User: A tryptophan stands out in the site this small binder covers. The target is a MobA-like NTP transferase domain-containing protein from Mycobacteriales. Here are the two chains I'm starting from.
Target: MTVVGILLAAGAGRRYGMPKVLAEQGQWLSNAVAALDAGGCDDVVVALGAAVVDVPEPATAHFVEDWSEGIGATLRAVLSAVRGPDVDGVLVHLVDLPDVDHRVVARVLDVAQAGRDILARATFDGRPGHPVYLGAAHFDAMLERLSGDVGAASYLAERDDIDHVECAHFATGVDCDVPSPRLKRG
Starting binder: MEKLLILKVYVPKKNYDKFVEIVKKYKGLQAIYEDNEAWVKMPESHVEAFKKFKKEIEELNKQ

The predicted pose of the binder on its target:
């Protein structure tokens, strides 16, 4: 049974002021990779685009030429590259969720059980968030829905068979879209 | 404070993948790509690698 963690980190971060993958001198990237790896993903792939940088072990980088089209184009490229007969599912995560750690990842994966028909997602006090598990039976339908800046949420919103995995006792699940006022050059 | 060598280069989208492969060859080289351009930086201590990088980009842009 094989689950690939996909970390979406390809954007330029225009509102943030830099590519978010570089945030906190790379600490967000390191934390997200550690969460995916220690949480139980068999492989970790980081989607890069704007920033051309190394990623921490054990992750590998996948560079997306069309990253500027949006998060949907990025996920489509990476999902197409990592899918295969031996991949039972993917766990999609975002680099800008710094308080989501391995406990959240592990809980979502425990519910999913590498199920090829399973859709599961973390919730935080009922609010849907990331990471999101996609079983392989959903890959073709998801790829059909992904475009430009239309991400996984469009596909998930039309479904009533998603396992919601409450994780508020581990994390807030809140993204960071602006730099902290107290933070200076790192 | 370590000084950086900084260069802005033209990278049309059709060359993005080749550009990434060139950047990955050079330890300490990082780039931020947007809008057919990239800002490239590396520590000043890597000046010989930086010269080789510049030459490869010049060759890429001739294609």
């Amino acid at each position: 049974m094989t689950v690939v963690g996909i970390l979406l980190a390809a954007g330029a971060g225009r509102r943030y002021g830099m590519p978010k993958v570089l945030a906190e001198q790379g600490q967000w990237l390191s934390n997200a990779v550690a969460a995916l790896d220690a949480g139980g993903c068999d492989d970790v792939v980081v989607a890069l685009g704007a920033a051309v940088v190394d990623v921490p072990e054990p992750a590998t980088a996948h560079f997306v030429e069309d990253w500027s089209e949006g998060i949907g184009a990025t996920l489509r490229a990476v999902l197409s590259a990592v899918r295969g007969p031996d991949v039972d599912g993917v766990l999609v995560h975002l680099v800008d969720l710094p308080d989501v750690d391995h406990r959240v990842v592990a809980r979502v994966l425990d519910v999913a059980q590498a199920g090829r028909d399973i859709l599961a997602r973390a919730t935080f006090d009922g609010r849907p968030g990331h990471p999101v598990y996609l079983g392989a039976a959903h890959f073709d339908a998801m790829l059909e829905r992904l475009s430009g800046d239309v991400g996984a949420a469009s596909y998930l919103a039309e479904r009533d068979d998603i396992d919601h995995v409450e994780c508020a006792h581990f994390a807030t699940g809140v993204d960071c879209d602006v730099p902290s006022p107290r933070l200076k050059r790192g | 404070m370590e000084k950086l060598l900084i260069l802005k280069v033209y990278v049309p989208k059709k060359n993005y993948d080749k550009f990434v492969e060139i950047v990955k060859k050079y330890k300490g080289l990082q780039a931020i790509y947007e809008d057919n351009e990239a800002w490239v930086k590396m520590p000043e201590s890597h000046v010989e690698a930086f010269k080789k990088f510049k030459k490869e980009i010049e060759e890429l842009n001739k294609q």
What surrounds that tryptophan?

Advisor: It is the target's Trp67, on a helix, and the binder's Tyr16, Tyr33 and Glu34 pack against it. Nearby are the target's Phe63, on a strand, and an acidic stretch with Glu65, Asp66 and Glu69. Target Arg14 sits in a loop, paired with the binder's Glu34 and Asp35. The binder reaches all this with its first helix and its second strand. Structures and outcomes here are computed, not measured: each mutation is judged by comparing how a structure prediction model scores the interface with and without it.

User: Would p.Tyr16Phe + p.Glu34Asp disrupt binding to the target?

Advisor: Yes, binding is predicted to be badly disrupted, so the starting design stays the incumbent. Tyr16, on the first helix, hydrogen-bonds through its side chain to the backbone of target Gly49 and packs around Phe63 and Trp67. Glu34, on the second strand, forms a salt bridge with Arg14. The model can't settle on a pose for the variant, so there are no new contacts to read. Phenylalanine lacks the hydroxyl for that hydrogen bond and aspartate is shorter, but the pair can't say which change matters more.

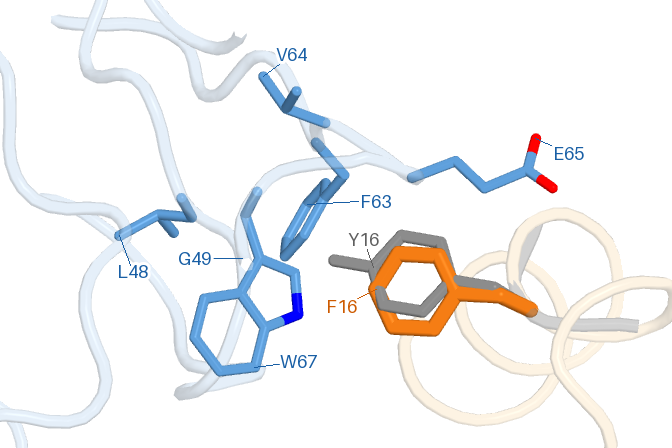
p.Tyr16Phe laid onto the earlier design's pose, near target Gly49, Phe63 and Trp67, with the old side chain gray, the new one orange and the target's residues blue. Throughout, dashed lines are the polar contacts of just the one model drawn; the description keeps to bonds found in a majority of the models.

User: Would you keep the p.Lys13Asn variant or drop it?

Advisor: Drop it; predicted binding suffers heavily. Lys13, near the start of the first helix, makes salt bridges with target Asp66 and Glu69 and packs on Glu65. Asparagine carries no charge to answer those acids, which probably accounts for much of the fall. Again the docked pose is uncertain, and the incumbent is unchanged.

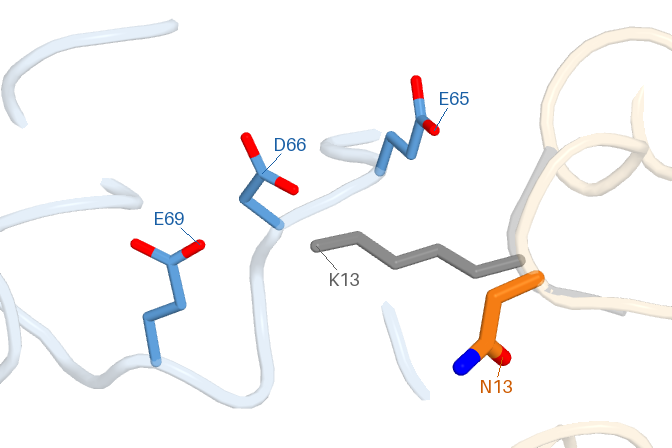
p.Lys13Asn laid onto the earlier design's pose, beside target Glu65, Asp66 and Glu69.

User: What does p.Glu34Lys do to the binder's affinity for the target?

Advisor: It lowers it by a wide margin, according to the prediction, so the incumbent stands. Glu34 pairs with target Arg14 and packs on Trp67. Lysine puts a second positive charge near Arg14, and the neighbouring Asp35 loses its own salt bridge to that arginine. Repulsion between like charges is the likely reason.

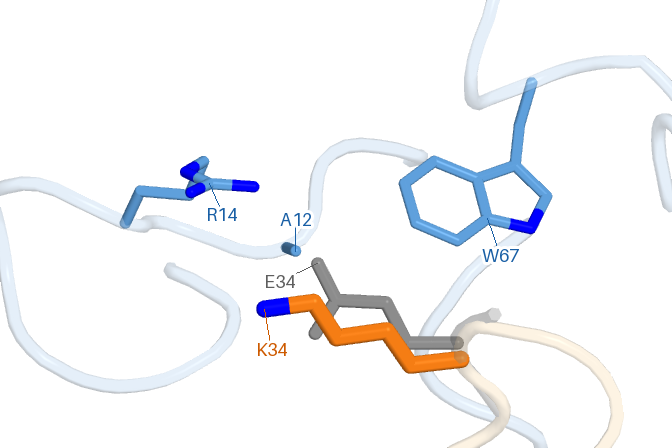
p.Glu34Lys near target Ala12, Arg14 and Trp67.

User: Does p.Asp17Tyr strengthen or weaken the complex with the target?

Advisor: It strengthens it, by prediction, and becomes the new incumbent. Asp17, on the first helix, sits close to target Glu65, negative beside negative. Tyr17 packs on Phe63 and Glu65, and its side chain hydrogen-bonds to the backbone of both. Swapping a repelled charge for an aromatic ring plausibly outweighs what is lost elsewhere: Tyr33's packing on Trp67 and Asp35's salt bridge with Arg14.

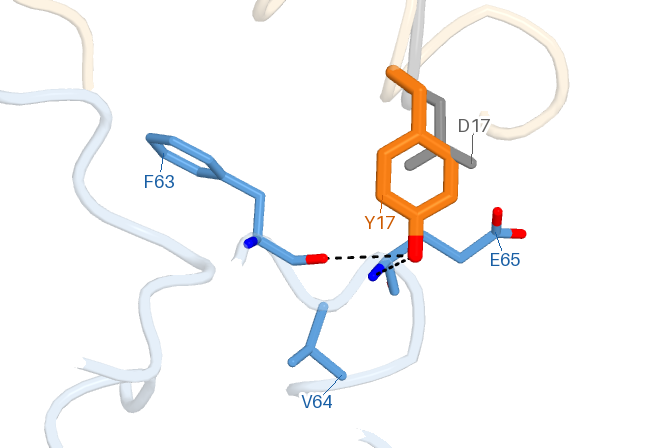
p.Asp17Tyr near target Phe63, Val64 and Glu65.

User: Starting from that Tyr17 design, would p.Tyr16Asn + p.Tyr33Phe disrupt binding to the target?

Advisor: No, binding looks undisturbed in the prediction, and the incumbent is kept. The contacts do shift. Asn16 no longer bonds to Gly49 and packs only on Phe63, while Tyr17 loses both its hydrogen bonds. Phe33, on the second strand, keeps its backbone pairing with target Ala50 and now packs on Phe63. The binder's Gly28 also gains a backbone hydrogen bond to target Asp54. These gains may offset the losses, but the two mutations can't be separated.

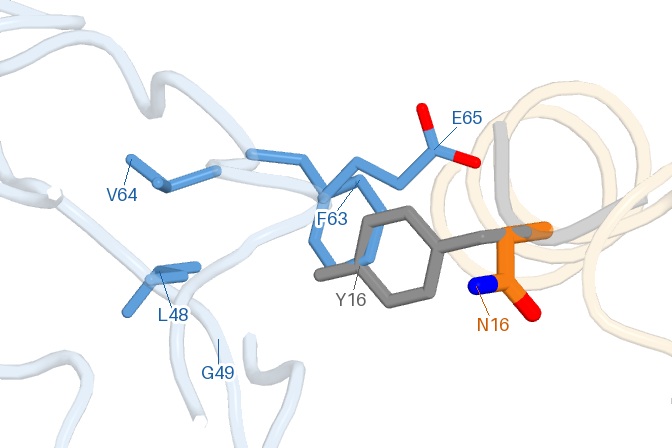
p.Tyr16Asn near target Leu48, Gly49, Phe63, Val64 and Glu65.

User: Would you keep the p.His46Tyr variant or drop it?

Advisor: Either way; predicted binding doesn't shift, so the incumbent stays as it is. Residue 46 lies in a binder loop with no steady contact to the target, whether it is histidine or tyrosine. A new ring there has nothing on the target to work with.

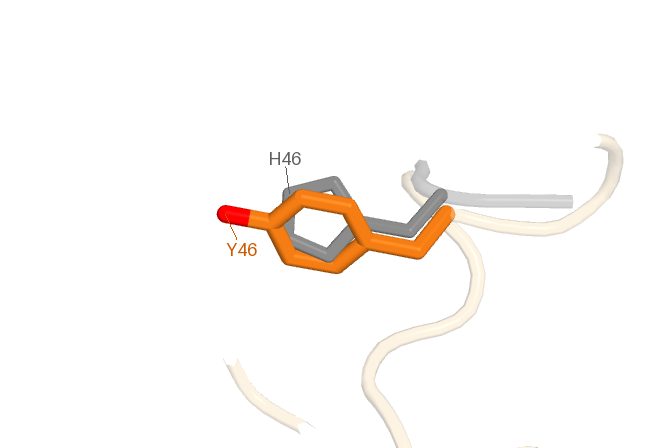
p.His46Tyr, with no target residue close enough to be drawn.

User: What does p.Tyr17Met do to the binder's affinity for the target?

Advisor: It raises it, the model predicts, and Met17 joins the incumbent. Methionine still packs on target Phe63 and Glu65, though it gives up tyrosine's hydrogen bonds. Around it, Tyr16 shifts off Phe63 and Val64 and onto Trp67, and Asp35 regains its salt bridge with Arg14. Lys13 stops packing on Glu65. A flexible, greasy side chain may simply let its neighbours settle better.

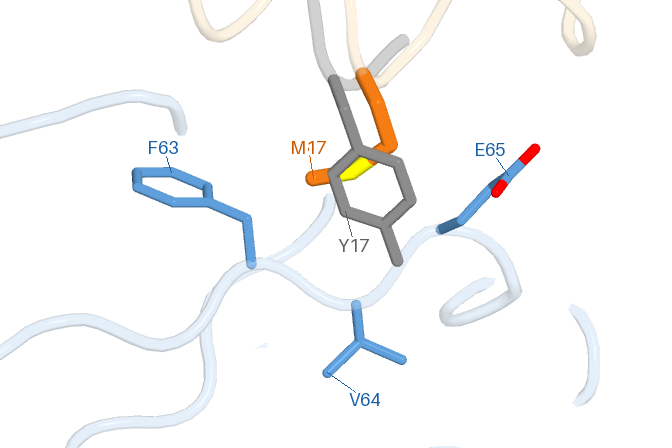
p.Tyr17Met near target Phe63, Val64 and Glu65.

User: Does p.Met17Trp + p.Ile32Val strengthen or weaken the complex with the target?

Advisor: It weakens it severely in the prediction, and the incumbent holds. Trp17 keeps the packing on Phe63 and Glu65 and even adds a hydrogen bond to Glu65. But Tyr16 loses its packing on Gly49 and Trp67, and Ala31 its packing on Val52. On the second strand, Val32 still touches target Pro19 but no longer Leu22. Tryptophan's bulk and valine's smaller size could each contribute; the pair doesn't tell them apart.

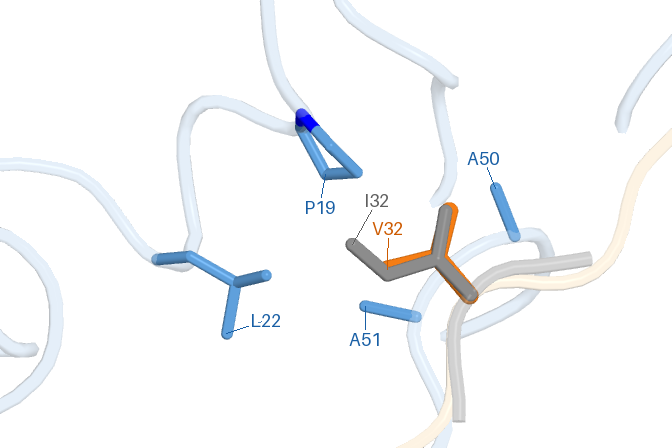
p.Ile32Val near target Pro19, Leu22, Ala50 and Ala51.

User: Would p.Lys24Arg + p.Met42Ala disrupt binding to the target?

Advisor: No, it is predicted to enhance binding, and both mutations are carried forward. Residue 24, on the first helix, packs on target Phe63 as lysine and as arginine alike. Residue 42, on the third strand, has no steady target contact before or after. The contacts therefore don't explain the gain, and neither mutation can claim it alone.

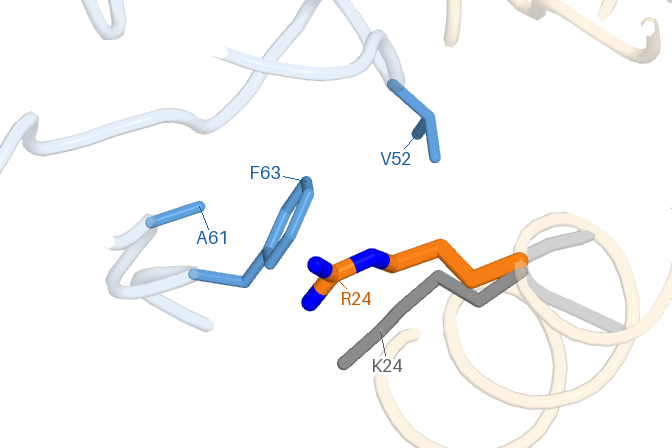
p.Lys24Arg near target Val52, Ala61 and Phe63.

User: Would you keep the p.Arg24Glu variant or drop it?

Advisor: Drop it; binding is predicted to suffer, and Arg24 stays in the incumbent. Glutamate still packs on Phe63, so the listed contacts don't show the cause. The clear difference is the charge, reversed from positive to negative, which may sit poorly on a target with acidic residues in the wider site.

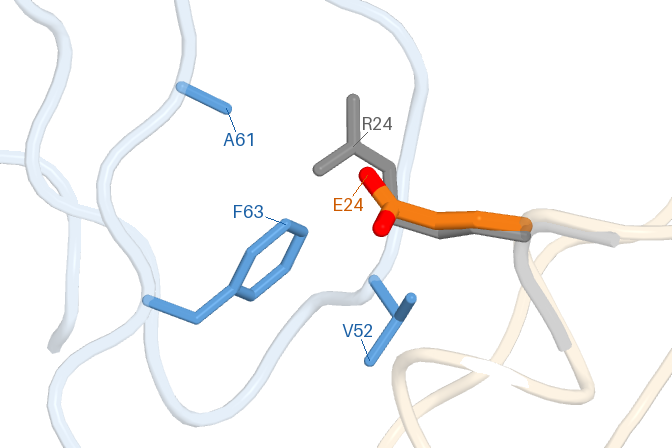
p.Arg24Glu near target Val52, Ala61 and Phe63.

User: What does p.Phe19Tyr do to the binder's affinity for the target?

Advisor: It lowers it sharply, by the model's estimate, so Phe19 remains. Phe19, on the first helix, only grazes target Val52; Tyr19 packs on it more fully. Meanwhile Met17 loses Glu65, Gln30 trades Val53 for Leu22, and Ala31 loses Val52. Lys13 and Tyr16 pick up packing on Glu65 and Val64. The added polar hydroxyl may upset the fit, but this mix doesn't really explain so large a drop.

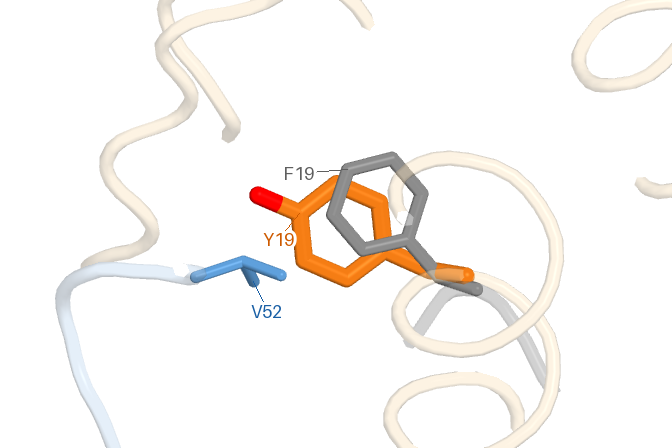
p.Phe19Tyr near target Val52.

User: Does p.Tyr16Ser + p.Ala31Lys strengthen or weaken the complex with the target?

Advisor: It weakens it drastically, as predicted, and the incumbent is unchanged. Tyr16 bonds to the Gly49 backbone and packs on Glu65 and Trp67; serine is far too small to cover that area. Ala31, on the second strand, packs on target Val52 and pairs with it backbone to backbone, where lysine brings length and charge. No reliable pose emerges, and the blame can't be divided.

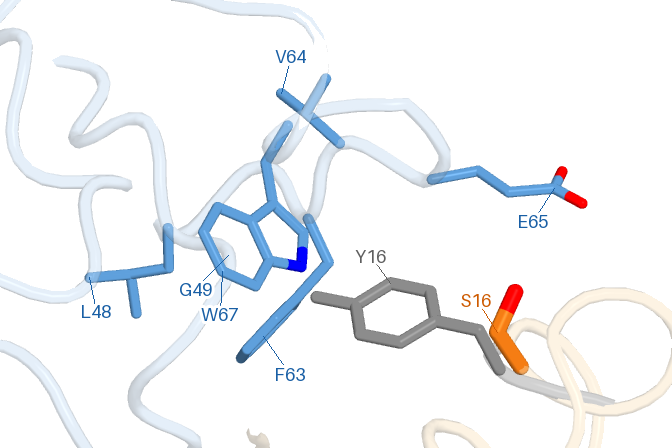
p.Tyr16Ser laid onto the earlier design's pose, near target Gly49, Phe63, Glu65 and Trp67.

User: Would p.Lys13Asp + p.Met17Tyr disrupt binding to the target?

Advisor: Yes, binding is predicted to be disrupted, and the incumbent stays. Tyr17 recovers its hydrogen bonds to the backbone of Phe63 and Glu65, and Tyr16 and Glu34 gain some packing. Lys13 by now touches Glu65 and Asp66 only lightly, but aspartate sets a negative charge beside those acids. That repulsion is a likely contributor, though the tyrosine may share in the loss.

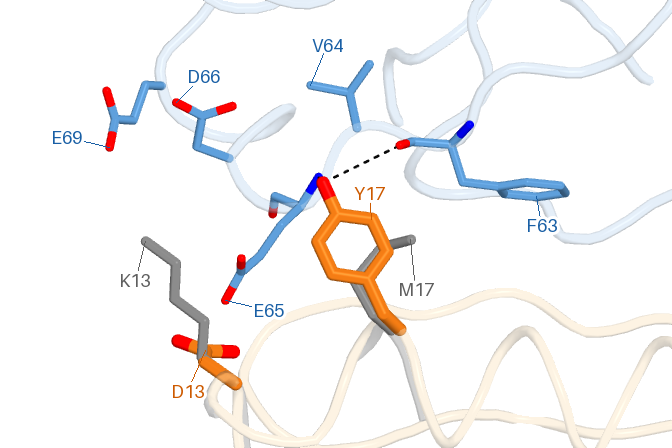
p.Lys13Asp and p.Met17Tyr near target Phe63, Val64, Glu65, Asp66 and Glu69.

User: Would you keep the p.Glu56Asp variant or drop it?

Advisor: Either way; binding isn't expected to shift, and the incumbent is retained. Residue 56 is on the second helix, without steady target contact in either form, and the mutation keeps the same charge.

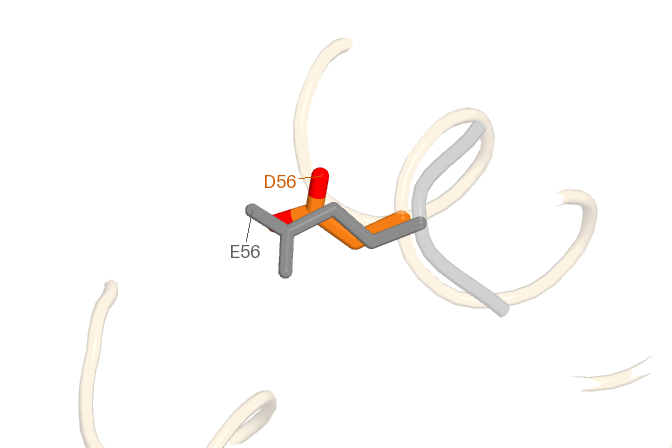
p.Glu56Asp, with no target residue close enough to be drawn.

User: What does p.Tyr16Lys do to the binder's affinity for the target?

Advisor: It lowers it greatly in the prediction, so Tyr16 stays. Lys16 packs on Phe63 and hydrogen-bonds to the backbone of Glu65, but the bond to Gly49 and the packing on Trp67 are gone. Arg24 leaves Phe63 for a hydrogen bond to the Ala61 backbone, Gly28 gains one to Asp54, Ala31 loses Val52, and Tyr33 loses Trp67. A charged, flexible chain is probably a poor stand-in for the aromatic ring.

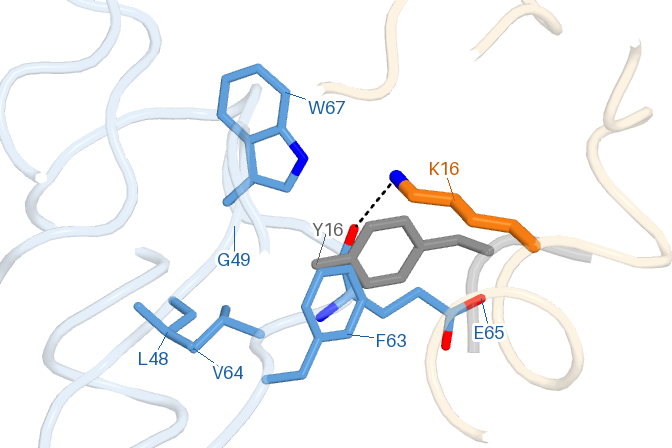
p.Tyr16Lys near target Gly49, Phe63, Glu65 and Trp67.

User: Which design comes out best, then?

Advisor: The incumbent with p.Asp17Met + p.Lys24Arg + p.Met42Ala relative to the start. It is predicted to bind far better than the starting design, with a confident modelled interface.
Best binder: MEKLLILKVYVPKKNYMKFVEIVRKYKGLQAIYEDNEAWVKAPESHVEAFKKFKKEIEELNKQ

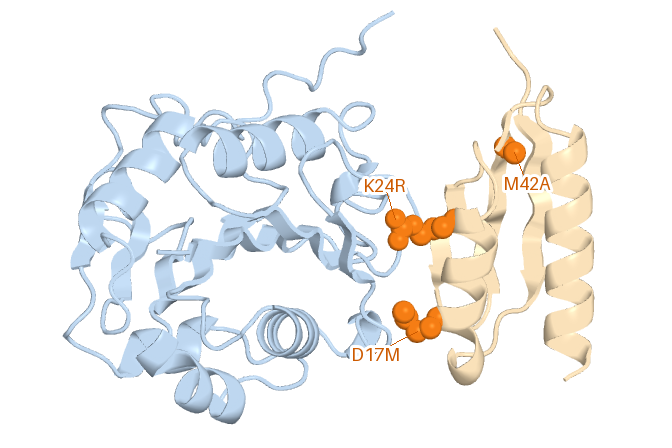
The whole final complex, with the target pale blue, the binder pale orange and the side chains that differ from the start as orange spheres.

User: What does this target want from a binder?

Advisor: The predictions favor a first helix that lays an aromatic and greasy face over Phe63, Val52 and Trp67. Tyrosine suits position 16, where it reaches the Gly49 backbone; lysine alone is costly there, though asparagine was tolerated alongside Phe33 in the Tyr17 design. Position 17 favors methionine over tyrosine, and tyrosine over aspartate, which faces Glu65. Position 19 prefers phenylalanine to tyrosine, and Val20 and Val23 add greasy contact with Val52.

Charge should complement the target. Keep lysine at 13 near the acidic stretch, a positive residue at 24, and glutamate at 34 for Arg14; avoid lysine at 34 and glutamate at 24. On the second strand, Ala31 and Tyr33 pair with the target's backbone, while Ile32 fills in against Pro19 and Leu22. Changes at 31 and 32 were tried only in company, so caution there is sensible rather than proven. Positions 46 and 56, away from the interface, tolerated the changes tried.